A phenylalanine on a helix sits in the middle of this site, with acidic residues nearby and an arginine-bearing loop to one side. The target is a bacterial polymerase nucleotidyl transferase domain-containing protein, and the binder is an antibody Fv.

Target: MHPSIERVRPDIEALCARLGVERLELFGSATGPGFDPARSDVDVVVELGRRTSDRFGAYFDLKDGLEQLLGRPVDLVIDDAVVNPYVRRAMDRQRVALYAA

Starting design: VH: DVQLQESGPSLVKPSQTLSLTCSVTGDSITSRSWSWIRKFPGNRLEYMGFVTALGNTHYNPSLKSRISITRDTSKNQYYLDLNSVTTEDTATYYCANNGLDYWGQGTLVTVSA VL: DIVLTQSPATLSVTPGNSVSLSCRASQSVLEYLHWYQQKSHESPRLLIKYADELESGIPSRFSGSGSGTDFTLSINSVETEDFGMYFCQQSFSPPPTFGGGTKLEIK

Structure prediction before any mutation:
């Protein structure tokens, strides 16, 4: 995990707890040595369980909060909404946990 | 115990802006997302849009150029502005939290010349 | 947008009998389907969330079932207070959408 992401991990965890997130993970370039903190978007997958009564409010608040904390664009996907097989394969191949409830 | 109450005019003329207020008690409007929903004659419900806890907005694409949702955190209120209304905007307007488990009483707005 | 089709449009029932209301989605919404009751001159009231989870304070005669595209709201032994409109609502894909409703009325 890139140091720029690890630096804000406690704040990410607090945000997830407040929003009722079940699981938050990095995938894609942010998980590997090729991540360029100046240029790369951060790919993130979230599991929003039944504990999250407002799926869309939680999604947008999480996206906005992560972008604020990381200072860069975040590509946030909800795990059970992923239909693209290439995205599914990338997520399954290389994940780094940021939060688990 | 969260309560929501809509207020505003019951009659608006075509081409004008429909403006409504939702007053929230029992929770801070900065603690969650808040939405507007309307019910047309004939019982069709339409989700209009919402404002997040951080103050960002997301609108139904069917309304995107006409709708604005704002808030005043010091008054614990949020607002709907719907521009350029026609008679087809006649409906009962509800405010609600975005989880749609707390609803206001609803206010009928008629758009008529 | 995901279209939710409710049937029947009107359901007449004698109090004490049981009924089932149908909601069909134009594409899968997984379990993200919720049921509301709206009585005359009242706002919508959440009954069932996530297809089958009874909301706190709702009588146990209400239950929900289904997943994907086909969902059912069941009312066991209808009481006179249950008459009114019933709507399903999906929260899987934006924008959230509602069904056209089923009117439950006294036979």
């Amino acid at each position: 995990m890139h140091p720029s992401i690890e630096r804000v991990r406690p704040d990410i965890e607090a945000l997830c707890a407040r929003l009722g997130v079940e699981r938050l993970e990095l995938f894609g370039s942010a998980t590997g040595p090729g991540f360029d903190p100046a240029r790369s978007d951060v790919d993130v997958v979230v599991e929003l369980g039944r504990r999250t009564s407002d799926r869309f409010g939680a999604y947008f608040d999480l996206k906005d909060g992560l972008e604020q904390l990381l200072g860069r664009p975040v590509d946030l996907v909800i795990d059970d909404a992923v239909v693209n097989p290439y995205v599914r394969r990338a997520m399954d191949r290389q994940r780094v946990a940021l939060y688990a409830a | 115990d969260v309560q929501l109450q809509e207020s505003g005019p019951s009659l608006v003329k075509p081409s004008q802006t429909l403006s409504l207020t939702c007053s929230v008690t029992g929770d801070s409007i900065t603690s969650r997302s808040w939405s507007w929903i309307r019910k047309f004659p004939g019982n069709r419900l339409e989700y209009m849009g919402f404002v997040t806890a951080l103050g960002n907005t997301h609108y139904n694409p069917s309304l995107k150029s006409r709708i604005s949702i704002t808030r005043d955190t010091s008054k614990n209120q949020y607002y709907l502005d719907l521009n350029s209304v026609t008679t087809e905007d006649t409906a009962t307007y509800y405010c609600a939290n975005n989880g749609l488990d707390y609803w206001g009483q609803g206010t009928l707005v008629t758009v008529s010349a | 947008d995901i279209v939710l089709t409710q049937s029947p449009a009107t359901l007449s029932v004698t109090p004490g009998n049981s009924v089932s209301l149908s909601c069909r989605a134009s594409q899968s919404v997984l379990e993200y389907l919720h049921w509301y009751q709206q009585k005359s001159h009242e706002s919508p009231r959440l009954l069932i969330k996530y297809a089958d989870e009874l909301e706190s304070g709702i009588p146990s005669r209400f239950s929900g079932s289904g997943s994907g595209t086909d969902f059912t709201l069941s009312i066991n032994s209808v009481e006179t207070e249950d008459f009114g409109m019933y709507f399903c609502q999906q929260s899987f894909s934006p924008p959230p959408t509602f069904g056209g409703g089923t009117k439950l009325e006294i036979k």

All structures and effects here come from comparing computed predictions, and none is measured. Binder residues carry a VH or VL label and are numbered sequentially along each chain, not by an antibody scheme. Unlabelled residues belong to the target. Each design is compared with the reference, the best design so far.

## Design 1: CDR-L3

VL F92→M/P94→Y replaces a phenylalanine resting on A81 and a proline against the central F56. The modelled interface improves, and this becomes the reference. VL M92 keeps A81, VL Y94 reaches both F56 and F60, and VL S91 now meets F56. Wider aromatic coverage may explain the gain, though neither substitution is isolated.

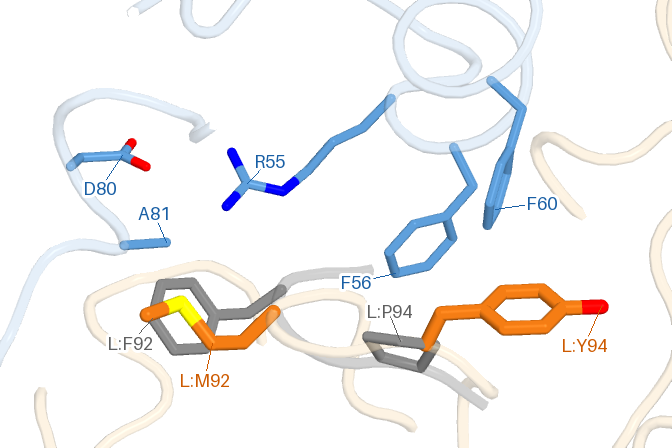
VL F92→M/P94→Y near F56, F60 and A81, with old side chains gray, new ones orange and target residues blue. Dashes in these pictures mark polar contacts in a single prediction; some don't hold up in repeat predictions, and the text doesn't count them.

## Design 2: Three loops

In VH N56→H/G99→T with VL Y50→D, the outgoing asparagine hydrogen-bonds to D61 and D64, the glycine grazes S53 and D54, and the tyrosine engages R50 and the T52 backbone. The predicted effect is neutral, so the reference stays. VH H56 keeps the D61 bond and VH T99 rests on S53 and D54, but VL D50 loses steady contact. Gains and losses may cancel.

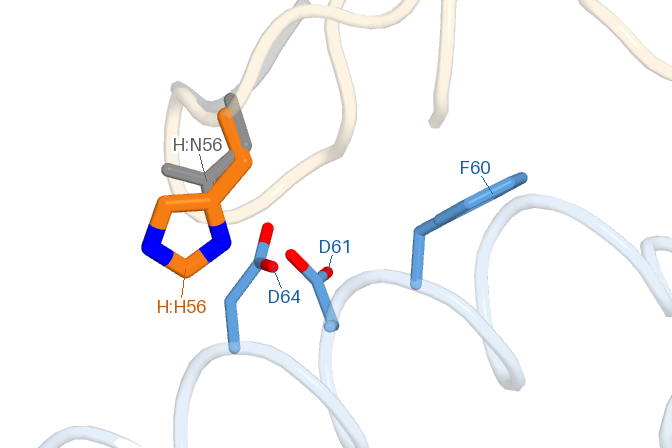
VH N56→H beside F60, D61 and D64.

## Design 3: CDR-H2 and CDR-L3

VH N56→V/H58→E with VL M92→F changes the residues touching D61 and D64, F60, and A81, respectively. The combination is computed to be favorable and becomes the reference. VH V56 lies against D64 and VH E58 against F60. The restored VL F92 covers D80 and A81 and bonds to R55 through its backbone, while VL E31 and VL D52 gain contacts with R51. The asparagine's hydrogen bonds seem dispensable, but no single substitution can take the credit.

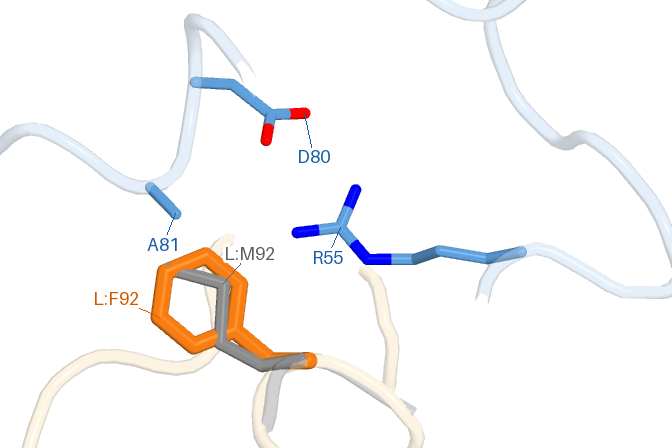
VL M92→F with R55, D80 and A81.

## Design 4: VH 53

VH A53→S adds a hydroxyl to a residue that only brushes D61. The modelled interface holds level, and the alanine stays. VH S53 and the VH L54 backbone both bond to D61, while VL E31 loses its packing on R51. The new bonds may just repay the cost of displacing water.

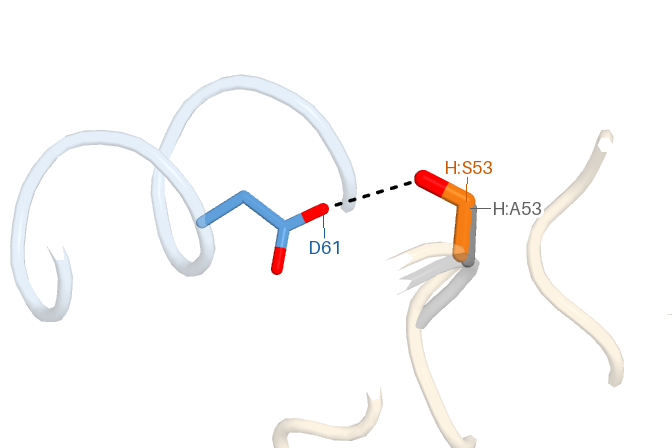
VH A53→S next to D61.

## Design 5: CDR-H2 and CDR-L1

VH F50→W/L54→H with VL E31→Q alters a ring lying across F56, G57 and F60, a leucine on D61, and a glutamate paired with R50 and R51. The predicted effect is strongly negative. The antibody cannot be placed reliably, so contacts offer no explanation. One possibility is that tryptophan is too bulky to lie against the helix at G57.

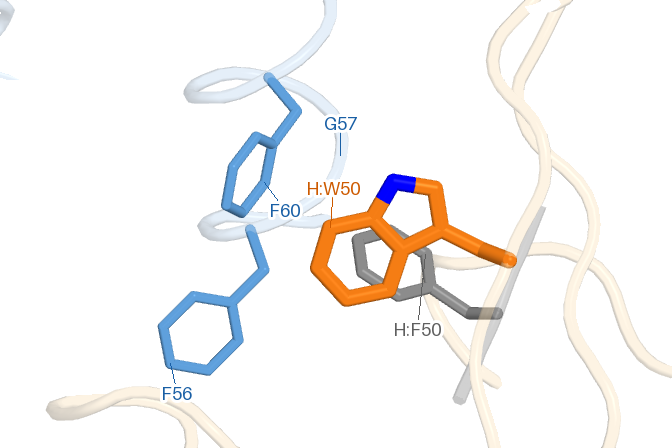
VH F50→W with F56, G57 and F60.

## Design 6: VL 96

VL P96→A trims a proline that rests on F56. This is computed to be neutral and is not kept. The alanine hardly reaches F56, suggesting that this particular contact contributes little.

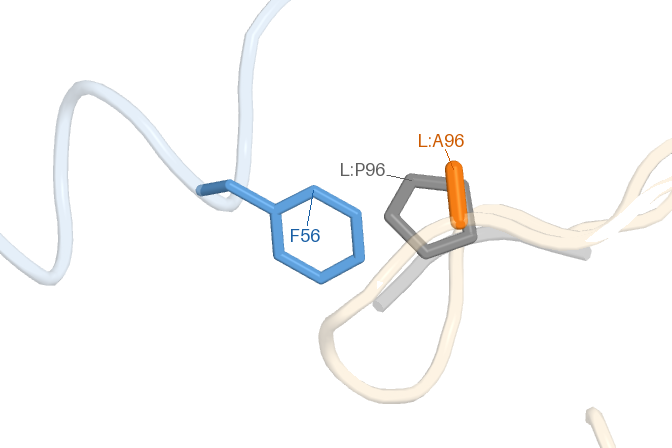
VL P96→A beside F56.

## Design 7: VH 50, VL 30 and VL 52

VH F50→Y with VL L30→Q/D52→I changes the ring over F56, G57 and F60, a leucine against D80, and an aspartate salt-bridged to R51. The modelled interface deteriorates sharply. With no trustworthy pose the cause is uncertain, though a buried hydroxyl or a lost charge pair could contribute.

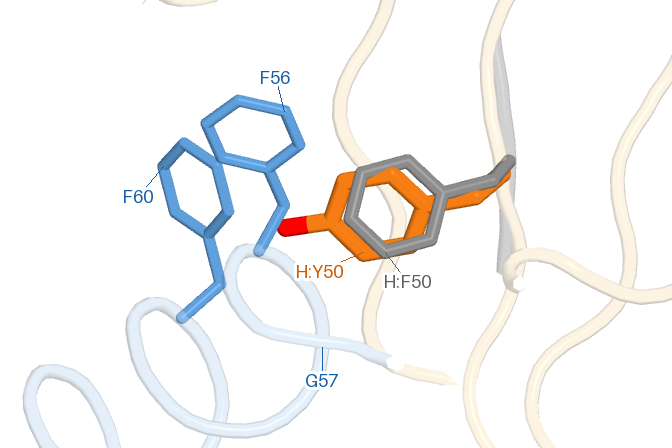
VH F50→Y laid onto the reference pose, with F56, G57 and F60.

## Design 8: VH 54 and VL 96

VH L54→H with VL P96→V replaces side chains touching D61 and F56, respectively. The prediction barely moves, and the reference stands. The histidine adds a hydrogen bond to D61 and the valine keeps F56. Such tolerance makes VH H54 an unlikely sole culprit in design 5.

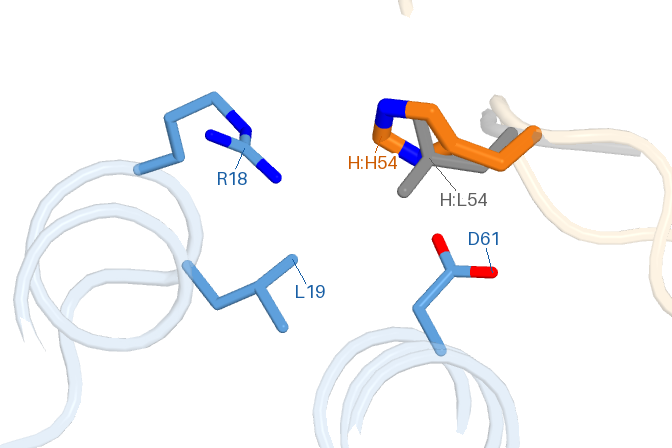
VH L54→H near R18, L19 and D61.

## Design 9: CDR-L1 and CDR-L2

Before VL Y32→E/Y50→F/E53→D, the first tyrosine bonds to R55 and D80, the second bonds to the R51 and T52 backbone, and the glutamate pairs with R51. The set is computed to be neutral and is left behind. VL E32 and VL D53 make only glancing contact, but VL F50 lies on R51 and T52, and VL F92 settles against R55. That packing may offset the lost polar contacts.

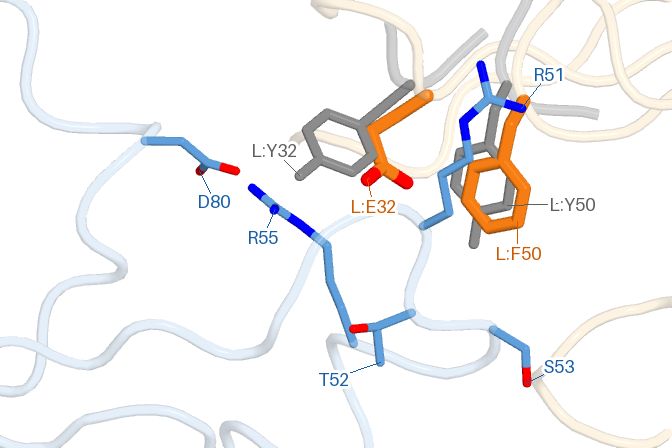
VL Y32→E/Y50→F around R51, T52, R55 and D80.

## Design 10: VH 50 and VL 52

VH F50→Y with VL D52→S revisits the ring on F56, G57 and F60 and the salt bridge to R51. The pair is computed to be highly unfavorable. VH Y50 keeps its packing and bonds to the F56 backbone, but VL S52 disengages, and other VL contacts with R51 and R55 disappear. Either the hydroxyl shifts the fit or the missing charge loosens the loop, plausibly both, since design 7 also changes these positions together.

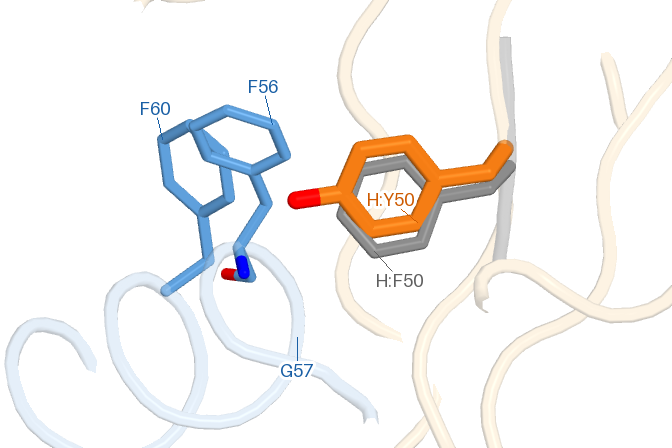
VH F50→Y against F56, G57 and F60.

## Design 11: VH 56, VL 50 and VL 92

VH V56→Y with VL Y50→S/F92→N swaps the valine on D64, the tyrosine along R51 and T52, and the phenylalanine over D80 and A81. A large negative effect is predicted. VH Y56 gains a bond to Q68, but both smaller VL residues largely lose contact, and VL E31 and VL D52 no longer pair with R51. The rings may help hold those charges in register.

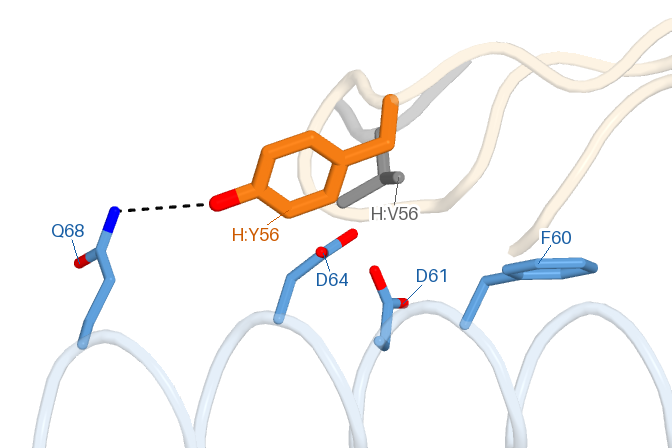
VH V56→Y with D61, D64 and Q68.

## Design 12: Three aromatic positions

VH F50→L with VL Y32→F/Y94→G alters both rings touching F56 and F60, plus the tyrosine bonded to R55 and D80. Here the modelled interface deteriorates greatly. VH L50 retains only F56, VL G94 scarcely reaches it, and VL F32 rests on R55 without hydrogen bonds. Since design 9 tolerates losing VL Y32, uncovering the target's phenylalanines is the likelier cause.

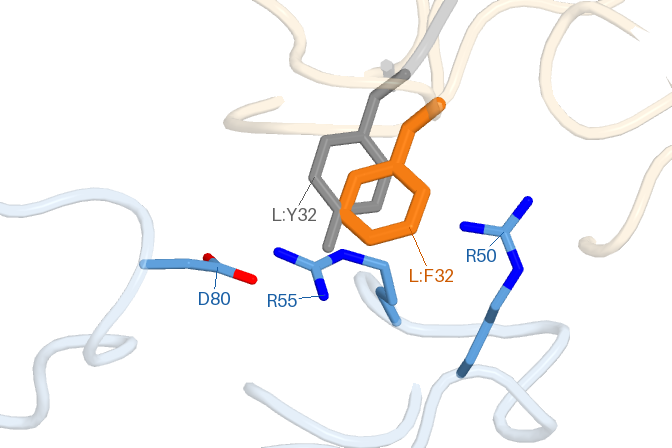
VL Y32→F near R50, R55 and D80.

## Design 13: VL 31

VL E31→W exchanges the glutamate salt-bridged to R50 and R51 for a large ring. The predicted effect is negligible, and the glutamate stays. The tryptophan lies against R50, so contact between ring and arginine may stand in for the charge pairs.

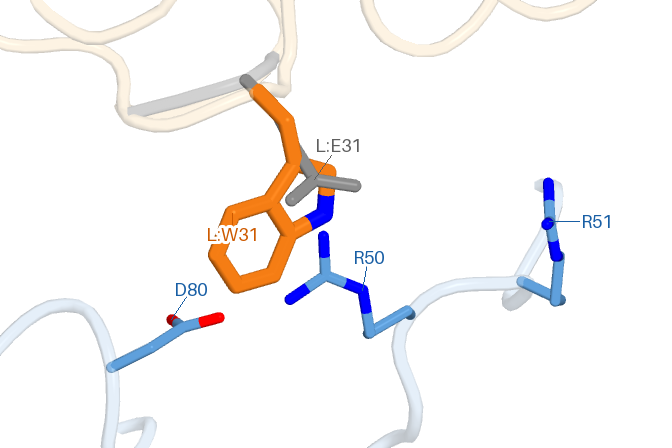
VL E31→W with R50, R51 and D80.

## Design 14: VH 53 and VL 94

VH A53→L with VL Y94→F enlarges the alanine near D61 and takes the hydroxyl off the ring on F56 and F60. The modelled interface is about as good as before, so neither is adopted. VH L53 still only skims D61, and VL F94 keeps both partners, suggesting that the hydroxyl is unnecessary.

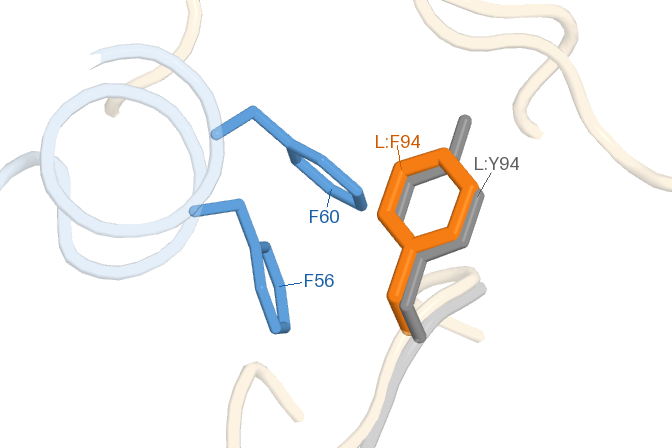
VL Y94→F beside F56 and F60.

## Design 15: VH 54 and VL 94

VH L54→P with VL Y94→Q replaces the leucine on D61 and the tyrosine on F56 and F60. This is computed to be very unfavorable, and no dependable binding mode emerges. Proline might distort CDR-H2, or polar glutamine might suit the hydrophobic patch poorly.

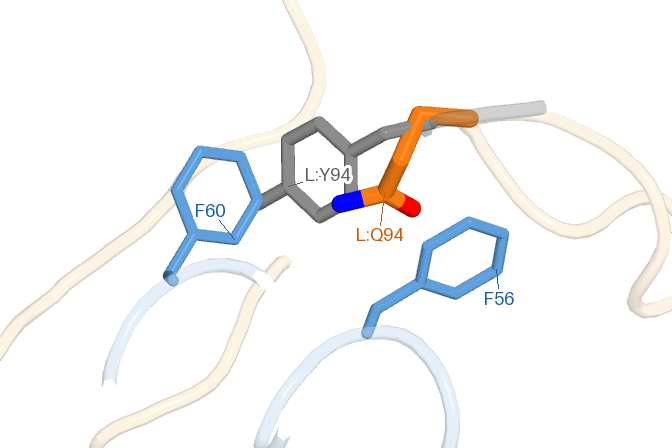
VL Y94→Q with F56 and F60.

## Design 16: VL 94 and VL 96

VL Y94→P/P96→S changes the tyrosine on F56 and F60 and the proline on F56. The predicted effect is neutral, leaving the reference in place. VL P94 now reaches both phenylalanines, VL S96 grazes F56, and VL Y32 trades its D80 bond for the G49 and R51 backbone. In this background, a compact nonpolar ring apparently serves as well as an aromatic one.

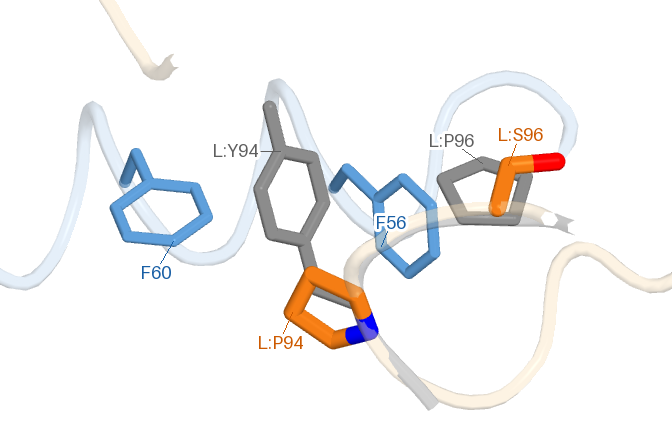
VL Y94→P/P96→S near F56 and F60.

## Design 17: VH 99

VH G99→V adds a side chain where CDR-H3 barely meets S53. The predicted effect is positive, and this becomes the reference. The valine rests on D54, VL E31 adds packing on R50, and VL Y32 leaves D80 for R51. Valine probably fills a gap or steadies the loop. The similarly shaped threonine in design 2 may have had its benefit masked by the accompanying substitutions.

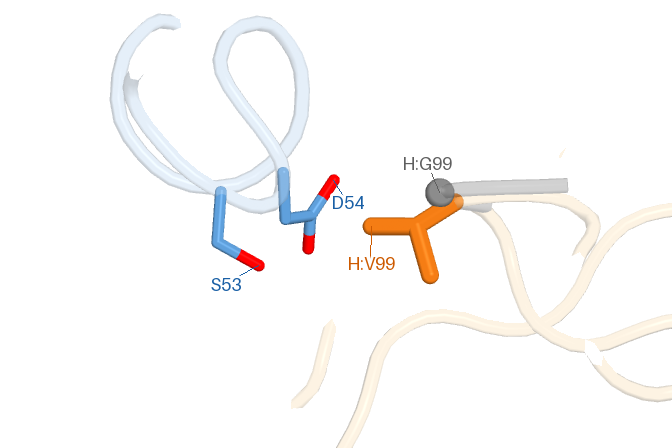
VH G99→V beside S53 and D54.

## Design 18: VL 92

VL F92→R puts a positive charge in place of the ring lying on R55, D80 and A81. The modelled interface deteriorates. The arginine bonds to the A81 backbone but gives up the ring's packing, and VL E31 loses its salt bridge to R51. Lost packing and repulsion from R55 may outweigh any attraction to D80.

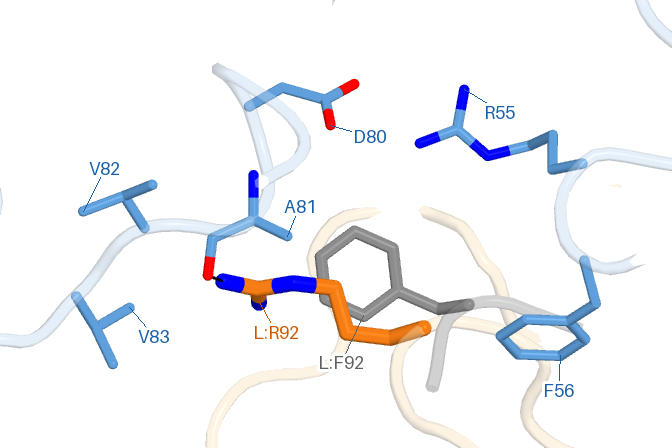
VL F92→R among R55, F56, D80 and A81.

## What the predictions favor

Design 17 is the best overall, with a far better predicted interface than the start. It carries VH N56→V/H58→E/G99→V and VL P94→Y.

Final design: VH: DVQLQESGPSLVKPSQTLSLTCSVTGDSITSRSWSWIRKFPGNRLEYMGFVTALGVTEYNPSLKSRISITRDTSKNQYYLDLNSVTTEDTATYYCANNVLDYWGQGTLVTVSA VL: DIVLTQSPATLSVTPGNSVSLSCRASQSVLEYLHWYQQKSHESPRLLIKYADELESGIPSRFSGSGSGTDFTLSINSVETEDFGMYFCQQSFSYPPTFGGGTKLEIK

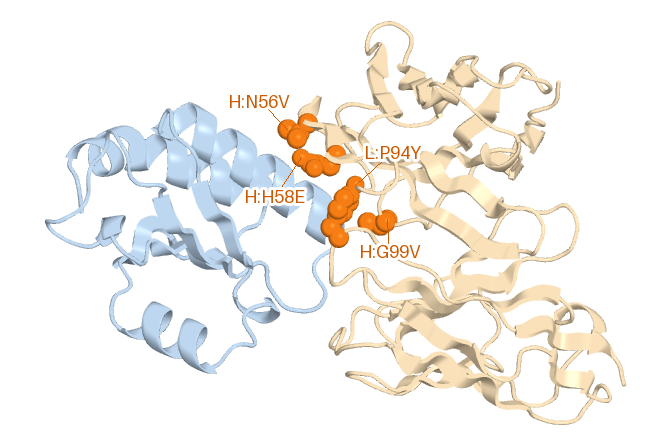
The final complex, with the target pale blue, the binder pale orange and the side chains that differ from the start as orange spheres.

The predictions favor nonpolar cover over F56, G57 and F60: phenylalanine at VH 50, and tyrosine, phenylalanine or proline at VL 94. Beside that core, they favor phenylalanine at VL 92 against R55, D80 and A81, and valine at VH 99 against D54, both supported by single substitutions. The loop around R51 appears best served by an aromatic ring at VL 50 and nearby acids, especially VL D52.

VH 53, VL 31 and VL 96 tolerate change, and extra hydrogen bonds to D61 bring no predicted gain. Arginine at VL 92 is disfavored. On the weaker evidence of combined substitutions, the predictions also argue against replacing VH F50 or VL D52, removing the VL 50 and VL 92 rings together, putting glycine or glutamine at VL 94, and putting proline at VH 54.